# Designing an antibody Fv against an ATP-binding protein

The target was an ATP-binding protein from the Chlorobium/Pelodictyon group.

Target sequence: MGECVITVRGSVDAYEALREEVRLFAAEEGYGRDFCGQLQLSLKELFVNAVRHGNRGMEHLRITFRFQASLEANGPVLRVSVTDCGSGFALADLADPTSPQFLLRSSGRGMYIISSIAEIVGVERHGPGCTLRLRYAPY

Starting Fv, with heavy chain (HC) and light chain (LC) each numbered sequentially: VH: QVQLQETGGGLVQPGASMKLSCKASGFNITNGFIYWVRQRPGQGLEWVAWIIVPGGATDYNDKVKGRATITRDTSSNTAYLQMSSLTSEDTAVYYCARMGIGLEYWGQGTTVTVSS VL: DIVLTQTPLTLPVSPGQRATISCRASQSLNDLLGDDLQWYQQKPGQPPKLLVYWATNLNSGVPARFSGSGSGTDFTLTIHPVEPEDFATYFCQQHEGLIITFGGGTKLEIK

Folding the sequences together gives this model.
């Protein structure tokens, strides 16, 4: 069961590289096609959220993705952490996907999609950045 | 393999109700989104509703809001679309689809005909 | 609401030729990571099939003769060379939040 750590800038080219690395990681772990699609959808939303709300759109600031695959009592688990360099307000503010405010406009769409696919385990603040922790049940 | 199968179509009278089923196989519908999309005869595709499966949140096209209800039963791996007060405008092939990067998985569709 | 306008409505072509189908959005579809526009193929009696996602990316298993291009408000699906199995209706689609809308469709017909 593998690990993958990827640090990127908040740019389109960097996102495309991230997407490809995650595709390869998921293939090596043997995840099914439907799950891989869900993972990629959440990855897009995680990246956009980290850039827009975490790093406030500053392309030079970094985002670190950590992927940890394991086999636990109830089956395969994928733990993902996303660390940005921002104040962290955007990630924490969107932790409640059932809130009516979360659904008002497209601005909250990303975290709602993420929460439909993965369990949000926690949010930590550290120095200038914030880490969002997620748990997926791969299939 | 991932499959979706719609059932419950048929001929209905104006003003009646219908309930369509979308049975999934090859994956669990325990997470993500299921969409209902319809296609009127000789016309394009129109979004009807979506449901987020884990939490059960829903939204509807304005044309059906107030008379449509989308639900799911995770134990039978099935989503449902109920509509009331049917009119000839509701005559269509109804598809369910699963959202991934795009709508990658579609059922074969079930035809609803509202007699005029 | 975002409106997608497809042109032409009907496109007659011969096998082996190039087909170019346009989709225009009433507002820019550009987001941070590019354009969230999809293309689907639908054959008679069948459900739609996803061909292109995020404007330019081919879905798995889609032949290389299909390509998506464009940005902002103007998008194109190109088929070259057109094969007999490509005669179908093509739809573009976008997301406005969780709401999806489709273009009106372009029917690719044998010339």
């Amino acid at each position: 069961m593998g690990e993958c750590v990827i640090t990127v800038r908040g740019s389109v080219d960097a996102y495309e590289a991230l997407r490809e690395e995650v595709r390869l990681f998921a293939a090596e772990e043997g995840y099914g096609r439907d799950f891989c699609g869900q993972l990629q959808l959440s990855l897009k939303e995680l990246f956009v959220n980290a850039v827009r709300h975490g790093n406030r759109g500053m392309e030079h600031l970094r985002i670190t993705f950590r992927f940890q695959a394991s086999l636990e009592a109830n089956g395969p688990v994928l733990r993902v952490s996303v660390t940005d360099c921002g104040s962290g307000f955007a990630l924490a503010d969107l932790a409640d996907p059932t809130s009516p405010q979360f659904l008002l406009r497209s601005s909250g769409r990303g975290m709602y999609i993420i929460s439909s696919i993965a369990e949000i385990v926690g949010v930590e603040r550290h120095g200038p950045g914030c880490t969002l922790r997620l748990r997926y049940a791969p299939y | 393999q991932v499959q979706l199968q719609e059932t419950g179509g048929g001929l209905v009278q104006p003003g009646a109700s219908m309930k369509l089923s979308c049975k999934a196989s090859g994956f669990n519908i325990t997470n993500g989104f299921i969409y209902w999309v319809r296609q009127r005869p000789g016309q394009g595709l129109e979004w009807v509703a979506w449901i987020i499966v884990p939490g059960g949140a829903t939204d509807y096209n304005d044309k059906v809001k107030g008379r449509a209800t989308i639900t799911r039963d995770t134990s039978s791996n099935t989503a449902y679309l109920q509509m009331s007060s049917l009119t000839s405008e509701d005559t269509a092939v109804y598809y369910c689809a699963r959202m991934g990067i795009g709508l990658e998985y579609w059922g074969q569709g079930t035809t609803v005909t509202v007699s005029s | 609401d975002i409106v997608l306008t497809q042109t032409p409505l009907t496109l007659p072509v011969s096998p082996g030729q190039r087909a170019t189908i346009s989709c225009r959005a009433s507002q820019s579809l550009n987001d941070l990571l590019g354009d969230d526009l999809q293309w689907y193929q639908q054959k008679p009696g069948q459900p739609p099939k996803l061909l292109v996602y995020w404007a330019t990316n081919l879905n798995s298993g889609v032949p290389a003769r299909f390509s998506g291009s464009g940005s902002g408000t103007d998008f194109t699906l190109t088929i070259h060379p057109v094969e007999p199995e490509d005669f179908a209706t093509y739809f573009c689609q976008q997301h406005e939040g969780l709401i999806i809308t489709f273009g009106g469709g372009t029917k690719l017909e044998i010339k």

All structures and outcomes below were predicted by computation, and none was measured experimentally.

## 1. LC Asp31 to Tyr, Leu33 to Gln, Asp36 to Leu and Gly97 to Asp

LC Asp31 and Asp36 formed salt bridges with target Lys44 and Arg109, respectively. LC Leu33 lay against target Tyr15, Lys44, Phe47 and Val48, while LC Gly97 grazed target Ser106 and Arg109. The changes made predicted binding much weaker, and the starting design remained the running best. No reliable pose emerged, possibly because charge pairing and hydrophobic contact were removed together.

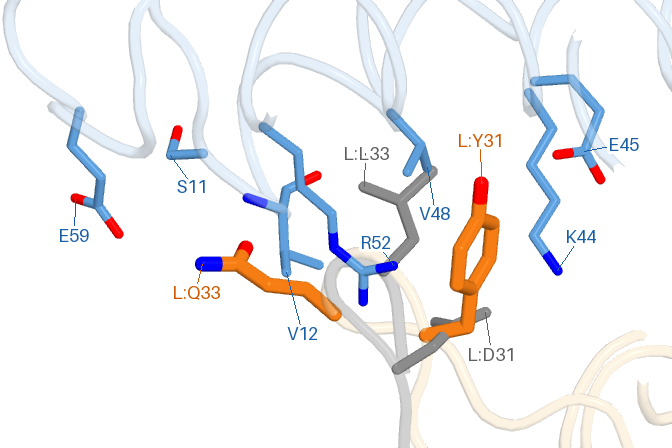
LC Leu33 to Gln and Asp31 to Tyr, overlaid on the earlier pose, with old side chains gray, new ones orange and target residues, including Lys44, Val48 and Arg52, blue. Here and below, any dashes link polar atoms that lie close in one sampled model; the discussion ignores those that don't recur across predictions.

## 2. HC Phe33 to Leu, Met99 to Gln and Gly100 to Tyr; LC Asp36 to Tyr

HC Phe33 contacted target Tyr112, Ile113 and Ser116, and HC Met99 met target Gln38, Leu41 and Ile113. HC Gly100 skimmed the surface, and LC Asp36 paired with target Arg109. Compared with the running best, this candidate produced far looser predicted binding and was dropped. Its placement was uncertain, and no single change could be blamed.

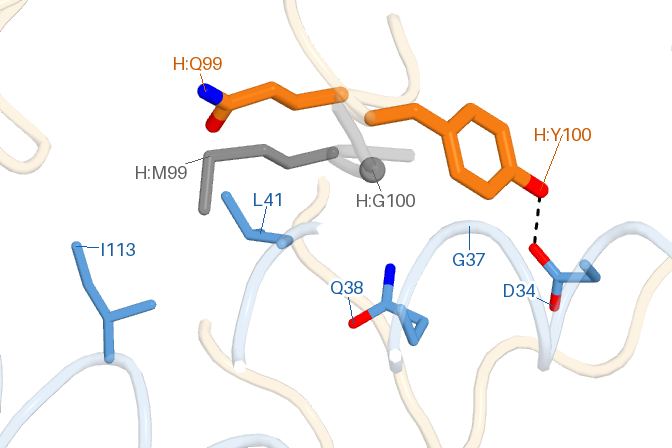
HC Gly100 to Tyr and Met99 to Gln, with target Asp34, Gln38 and Leu41.

## 3. HC Gly32 to Ser, Ala57 to Tyr, Met99 to Gln and Glu104 to Arg

The backbones of HC Gly32 and Met99 hydrogen-bonded to target Ser116 and Gln38, respectively. HC Ala57 brushed target Tyr112, and HC Glu104 paired with target Arg33. Predicted binding was sharply down, and the changes were discarded. No dependable complex formed; placing a positive charge near target Arg33 may have contributed.

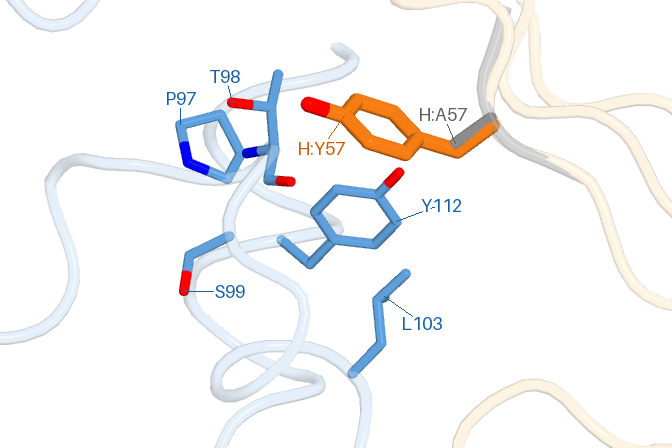
HC Ala57 to Tyr, overlaid on the earlier pose, with target Pro97, Leu103 and Tyr112.

## 4. HC Arg98 to Lys

HC Arg98 formed a salt bridge with target Asp34 and hydrogen-bonded to target Tyr139. When lysine was modeled, the complex was strongly destabilized, so arginine stayed. The new contacts were unresolved. In this background, the interface may have depended on arginine's broader hydrogen bonding.

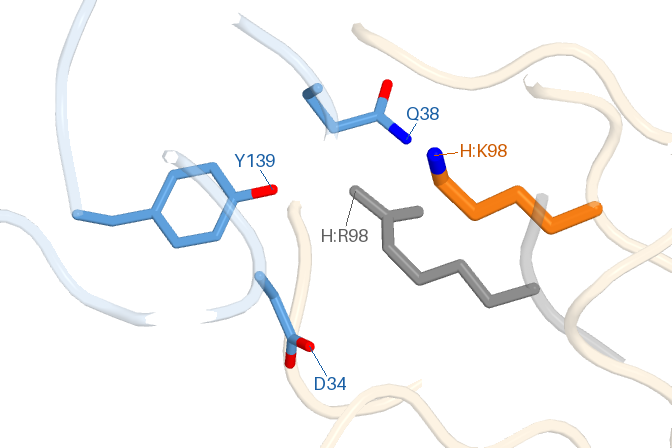
HC Arg98 to Lys, with target Asp34, Gln38 and Tyr139.

## 5. HC Glu104 to Asp

HC Glu104 made a salt bridge with target Arg33. Aspartate made predicted binding much weaker and was rejected. The Fv could not be placed reliably. Since the charge was unchanged, shorter reach was a plausible cause.

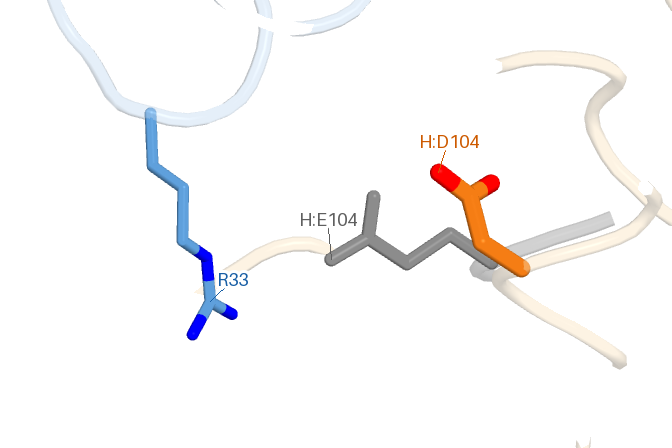
HC Glu104 to Asp, with target Arg33.

## 6. HC Phe27 to Tyr and Gly32 to Tyr; LC Trp54 to Phe

HC Phe27 touched target Asp34, HC Gly32 bonded to the backbone of target Ser116, and LC Trp54 rested on target Tyr15, Arg19 and Lys44. Against the running best, these changes produced far looser predicted binding and were set aside. No pose was convincing. Tyrosine may have crowded the close backbone approach at HC position 32, although that change was not isolated.

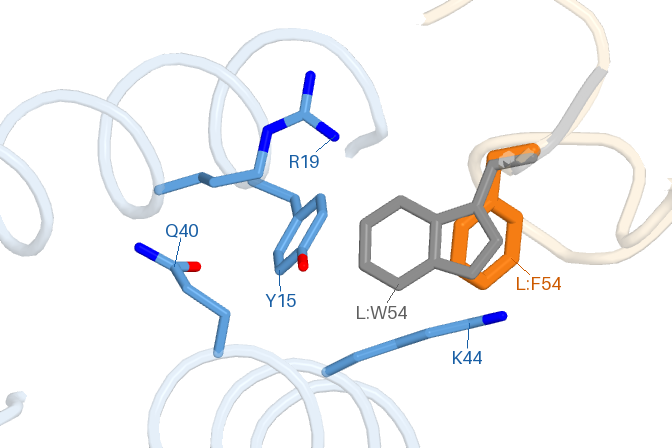
LC Trp54 to Phe, overlaid on the earlier pose, with target Tyr15, Arg19 and Lys44.

## 7. HC Asn31 to Arg; LC Leu32 to Phe and Leu33 to Val

HC Asn31 made only glancing contact around target Ser116. LC Leu32 touched target Val48, Val51 and Arg52, and LC Leu33 touched target Tyr15, Lys44, Phe47 and Val48. Predicted binding was up, and this candidate became the running best.

LC Phe32 met target Phe47 and Val51, LC Val33 kept leucine's partners, and HC Arg31 remained peripheral. Aromatic packing may have outweighed the lost contact between LC Trp54 and target Tyr15, but the changes could not be credited separately.

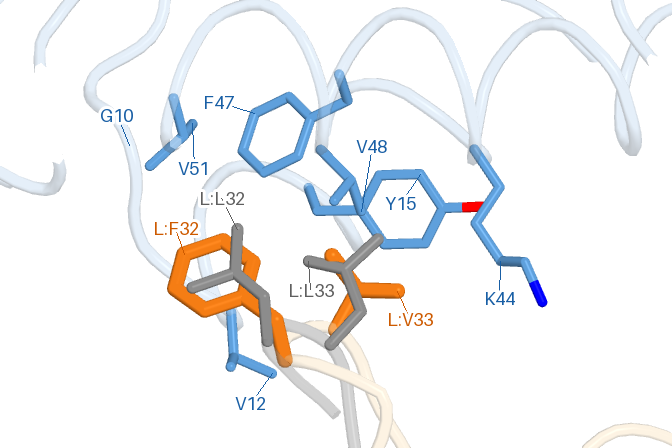
LC Leu33 to Val and Leu32 to Phe, with target Tyr15, Phe47 and Val51.

## 8. LC Leu98 to Asp

LC Leu98 lay against target Arg109 and Ile113. When aspartate was modeled, the complex was destabilized, so leucine stayed. Aspartate gained a salt bridge with target Arg109 but lost Ile113, and HC Gly32 lost its hydrogen bond to target Ser116. The charge pair apparently could not replace nonpolar packing.

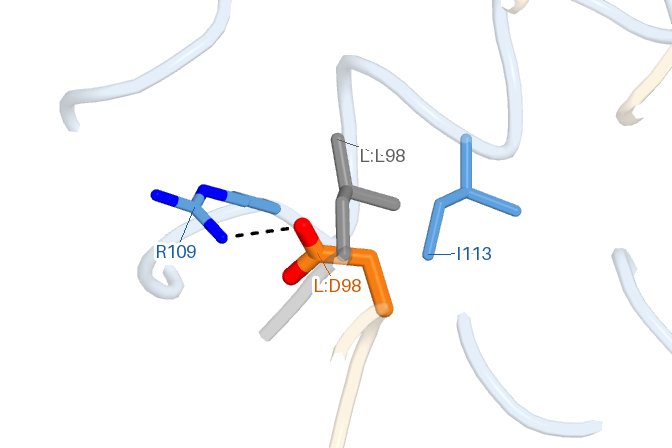
LC Leu98 to Asp, with target Arg109 and Ile113.

## 9. HC Gly100 to Asn

HC Gly100 scarcely reached target Gln38 and Leu41. Asparagine made predicted binding stronger and was carried forward. It hydrogen-bonded to the side chains and backbones of target Asp34 and Gln38 and sat against Gly37. Elsewhere, HC Arg31 gained a bond to the backbone of target Ala118. The small amide probably filled an unused polar site.

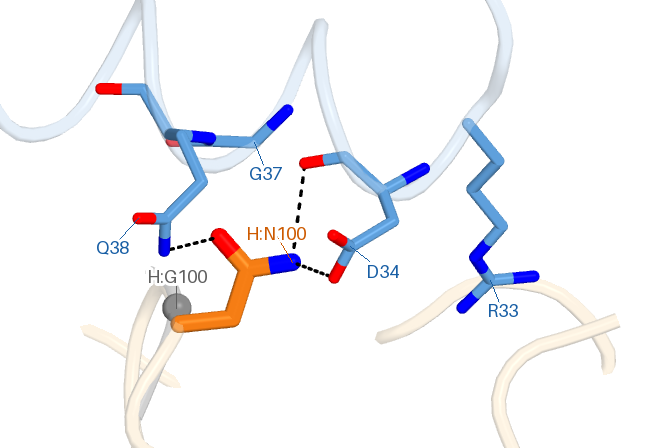
HC Gly100 to Asn, with target Asp34, Gly37 and Gln38.

## 10. HC Phe33 to Ile

HC Phe33 now contacted target Ile113 and Ser116. Compared with the running best, isoleucine produced tighter predicted binding and was kept. Its partners were the same, so the contacts did not explain the gain.

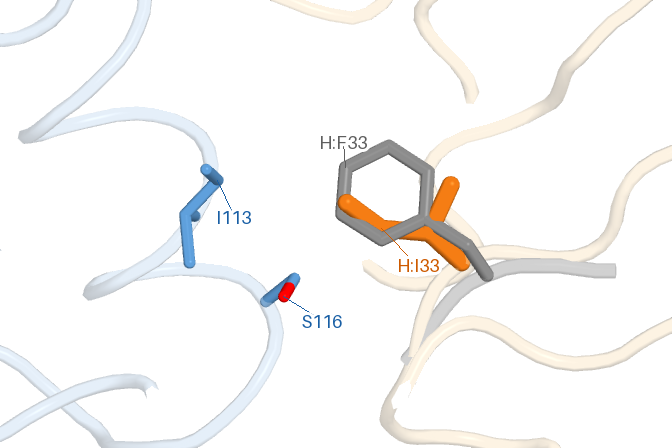
HC Phe33 to Ile, with target Ile113 and Ser116.

## 11. LC Leu98 to Phe

LC Leu98 now rested on target Tyr112 and Ile113. With phenylalanine, predicted binding was down, and leucine was retained. The ring kept those partners and added target Arg109, while HC Ala57 gained contact with target Tyr112. However, HC Arg31, Ile52 and Arg98 lost interactions with target Ala118, Ser116 and Tyr139, respectively. The extra bulk may have shifted the heavy chain.

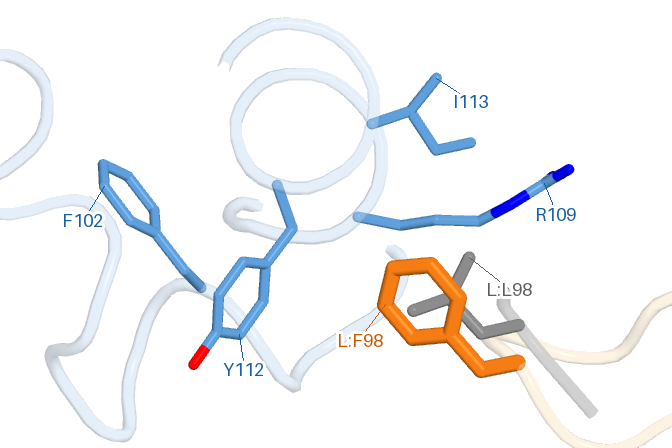
LC Leu98 to Phe, with target Arg109, Tyr112 and Ile113.

## 12. HC Asn100 to Tyr

HC Asn100 hydrogen-bonded to target Asp34 and Gln38 and touched Gly37. When tyrosine was modeled, the complex was severely destabilized, so asparagine remained. No trustworthy pose was found. The ring was probably too large for the site and unable to reproduce the amide's bonds.

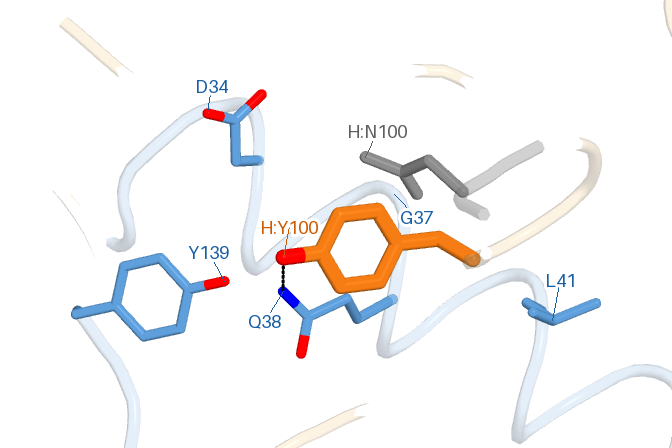
HC Asn100 to Tyr, with target Asp34, Gly37 and Gln38.

## 13. LC Val33 to Gly

LC Val33 sat among target Tyr15, Lys44, Phe47 and Val48. Glycine made predicted binding weaker and was not adopted. It only grazed target Val12. The lost packing likely outweighed new polar contacts from HC Arg98 to target Gln38 and from LC Asp31 to target Arg109.

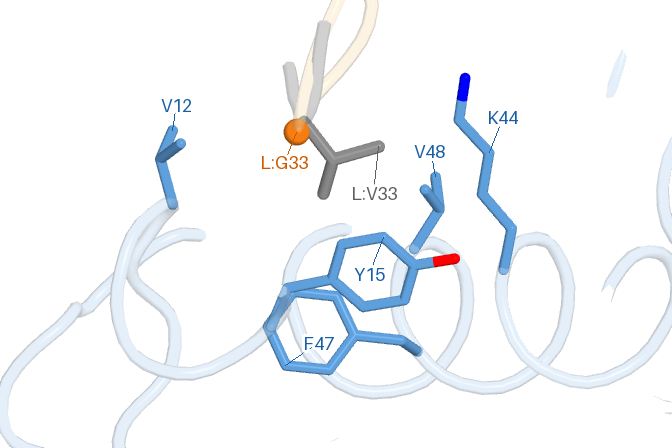
LC Val33 to Gly, with target Val12, Tyr15, Lys44, Phe47 and Val48.

## 14. HC Ile52 to Leu, Arg98 to Lys and Ile101 to Leu; LC Gly34 to Met

HC Ile52 touched target Tyr112 and Ser116, HC Arg98 engaged target Asp34 and Tyr139, and HC Ile101 met target Gly37. LC Gly34 had no consistent partner. The changes produced tighter predicted binding than the running best, and all were kept.

HC Leu52 retained the same partners, HC Leu101 additionally reached target Gln40 and Leu41, and LC Met34 met target Lys44. HC Lys98 kept the salt bridge but lost target Tyr139. LC Asp31 gained a salt bridge with target Arg52 while approaching the like-charged Glu45. Added packing may have compensated for the lysine, which had fared badly alone in the starting design.

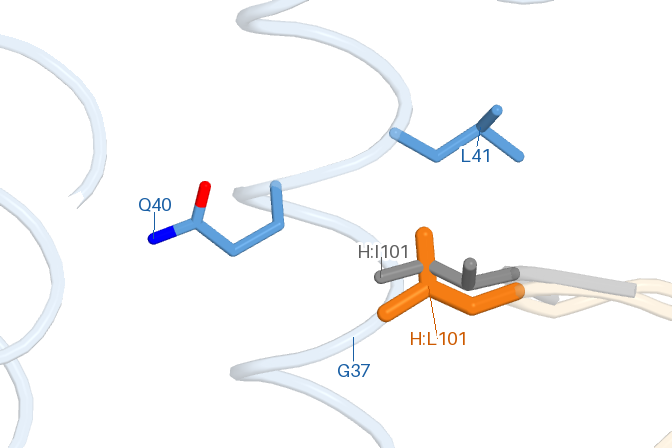
HC Ile101 to Leu, with target Gly37, Gln40 and Leu41.

## 15. HC Gly32 to Ser and Lys98 to Ser; LC Asp31 to Ile and Ser60 to Glu

HC Gly32 bonded to target Ser116, and HC Lys98 paired with target Asp34. LC Asp31 bridged to target Lys44 and Arg52, and LC Ser60 touched target Arg33. Predicted binding was steeply down, leaving the running best unchanged. The pose was uncertain, plausibly because salt bridges were removed from both chains.

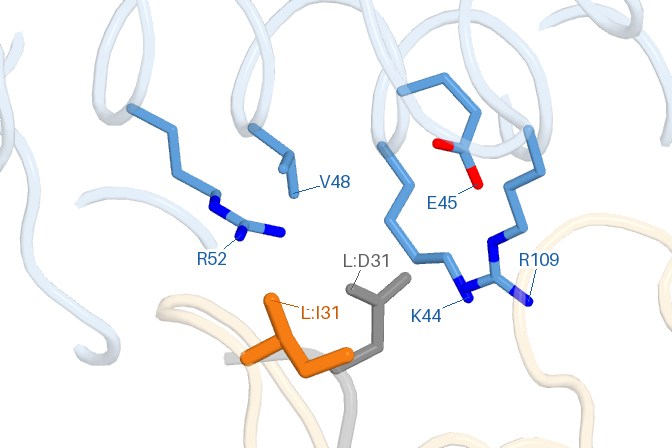
LC Asp31 to Ile, with target Lys44, Glu45 and Arg52.

## Final design and interface preferences

Candidate 14 was the best overall, with a confidently modeled interface and far stronger predicted binding than the start. It carried HC Arg31, Ile33, Leu52, Lys98, Asn100 and Leu101, and LC Phe32, Val33 and Met34.

Final sequence: VH: QVQLQETGGGLVQPGASMKLSCKASGFNITRGIIYWVRQRPGQGLEWVAWILVPGGATDYNDKVKGRATITRDTSSNTAYLQMSSLTSEDTAVYYCAKMNLGLEYWGQGTTVTVSS VL: DIVLTQTPLTLPVSPGQRATISCRASQSLNDFVMDDLQWYQQKPGQPPKLLVYWATNLNSGVPARFSGSGSGTDFTLTIHPVEPEDFATYFCQQHEGLIITFGGGTKLEIK

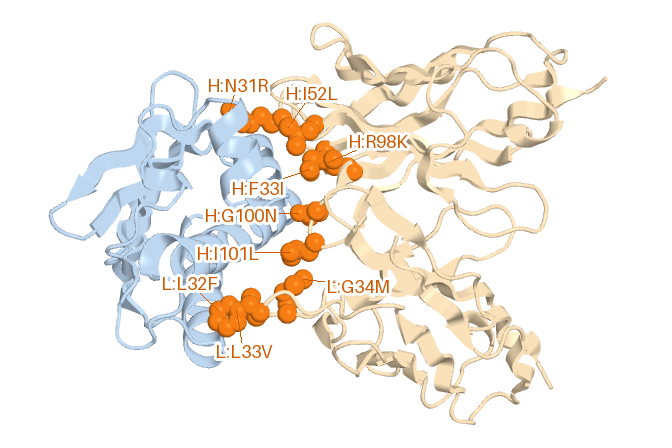
The final complex, with the target pale blue, the binder pale orange and side chains that differ from the start as orange spheres.

The predictions favored aliphatic side chains at HC 33, HC 52 and LC 98 against the target helix bearing Tyr112, Ile113 and Ser116. They also favored hydrophobic residues at LC 32 and 33 around target Phe47, and a small amide at HC 100 beside target Asp34 and Gln38. Support for LC Phe32 and Met34 and HC Arg31, Leu52 and Leu101 came only from combined changes.

Favored designs kept HC Gly32 against target Ser116, HC Met99 against target Leu41, and a positive residue at HC 98 facing target Asp34. They retained aspartates at LC 31 and 36 facing target Lys44, Arg52 and Arg109. Glutamate was preferred at HC 104, although its salt bridge was absent from the final model. The predictions disfavored a bulky ring at HC 100, an acid or a ring at LC 98, loss of the side chain at LC 33, and combinations that removed charge pairs.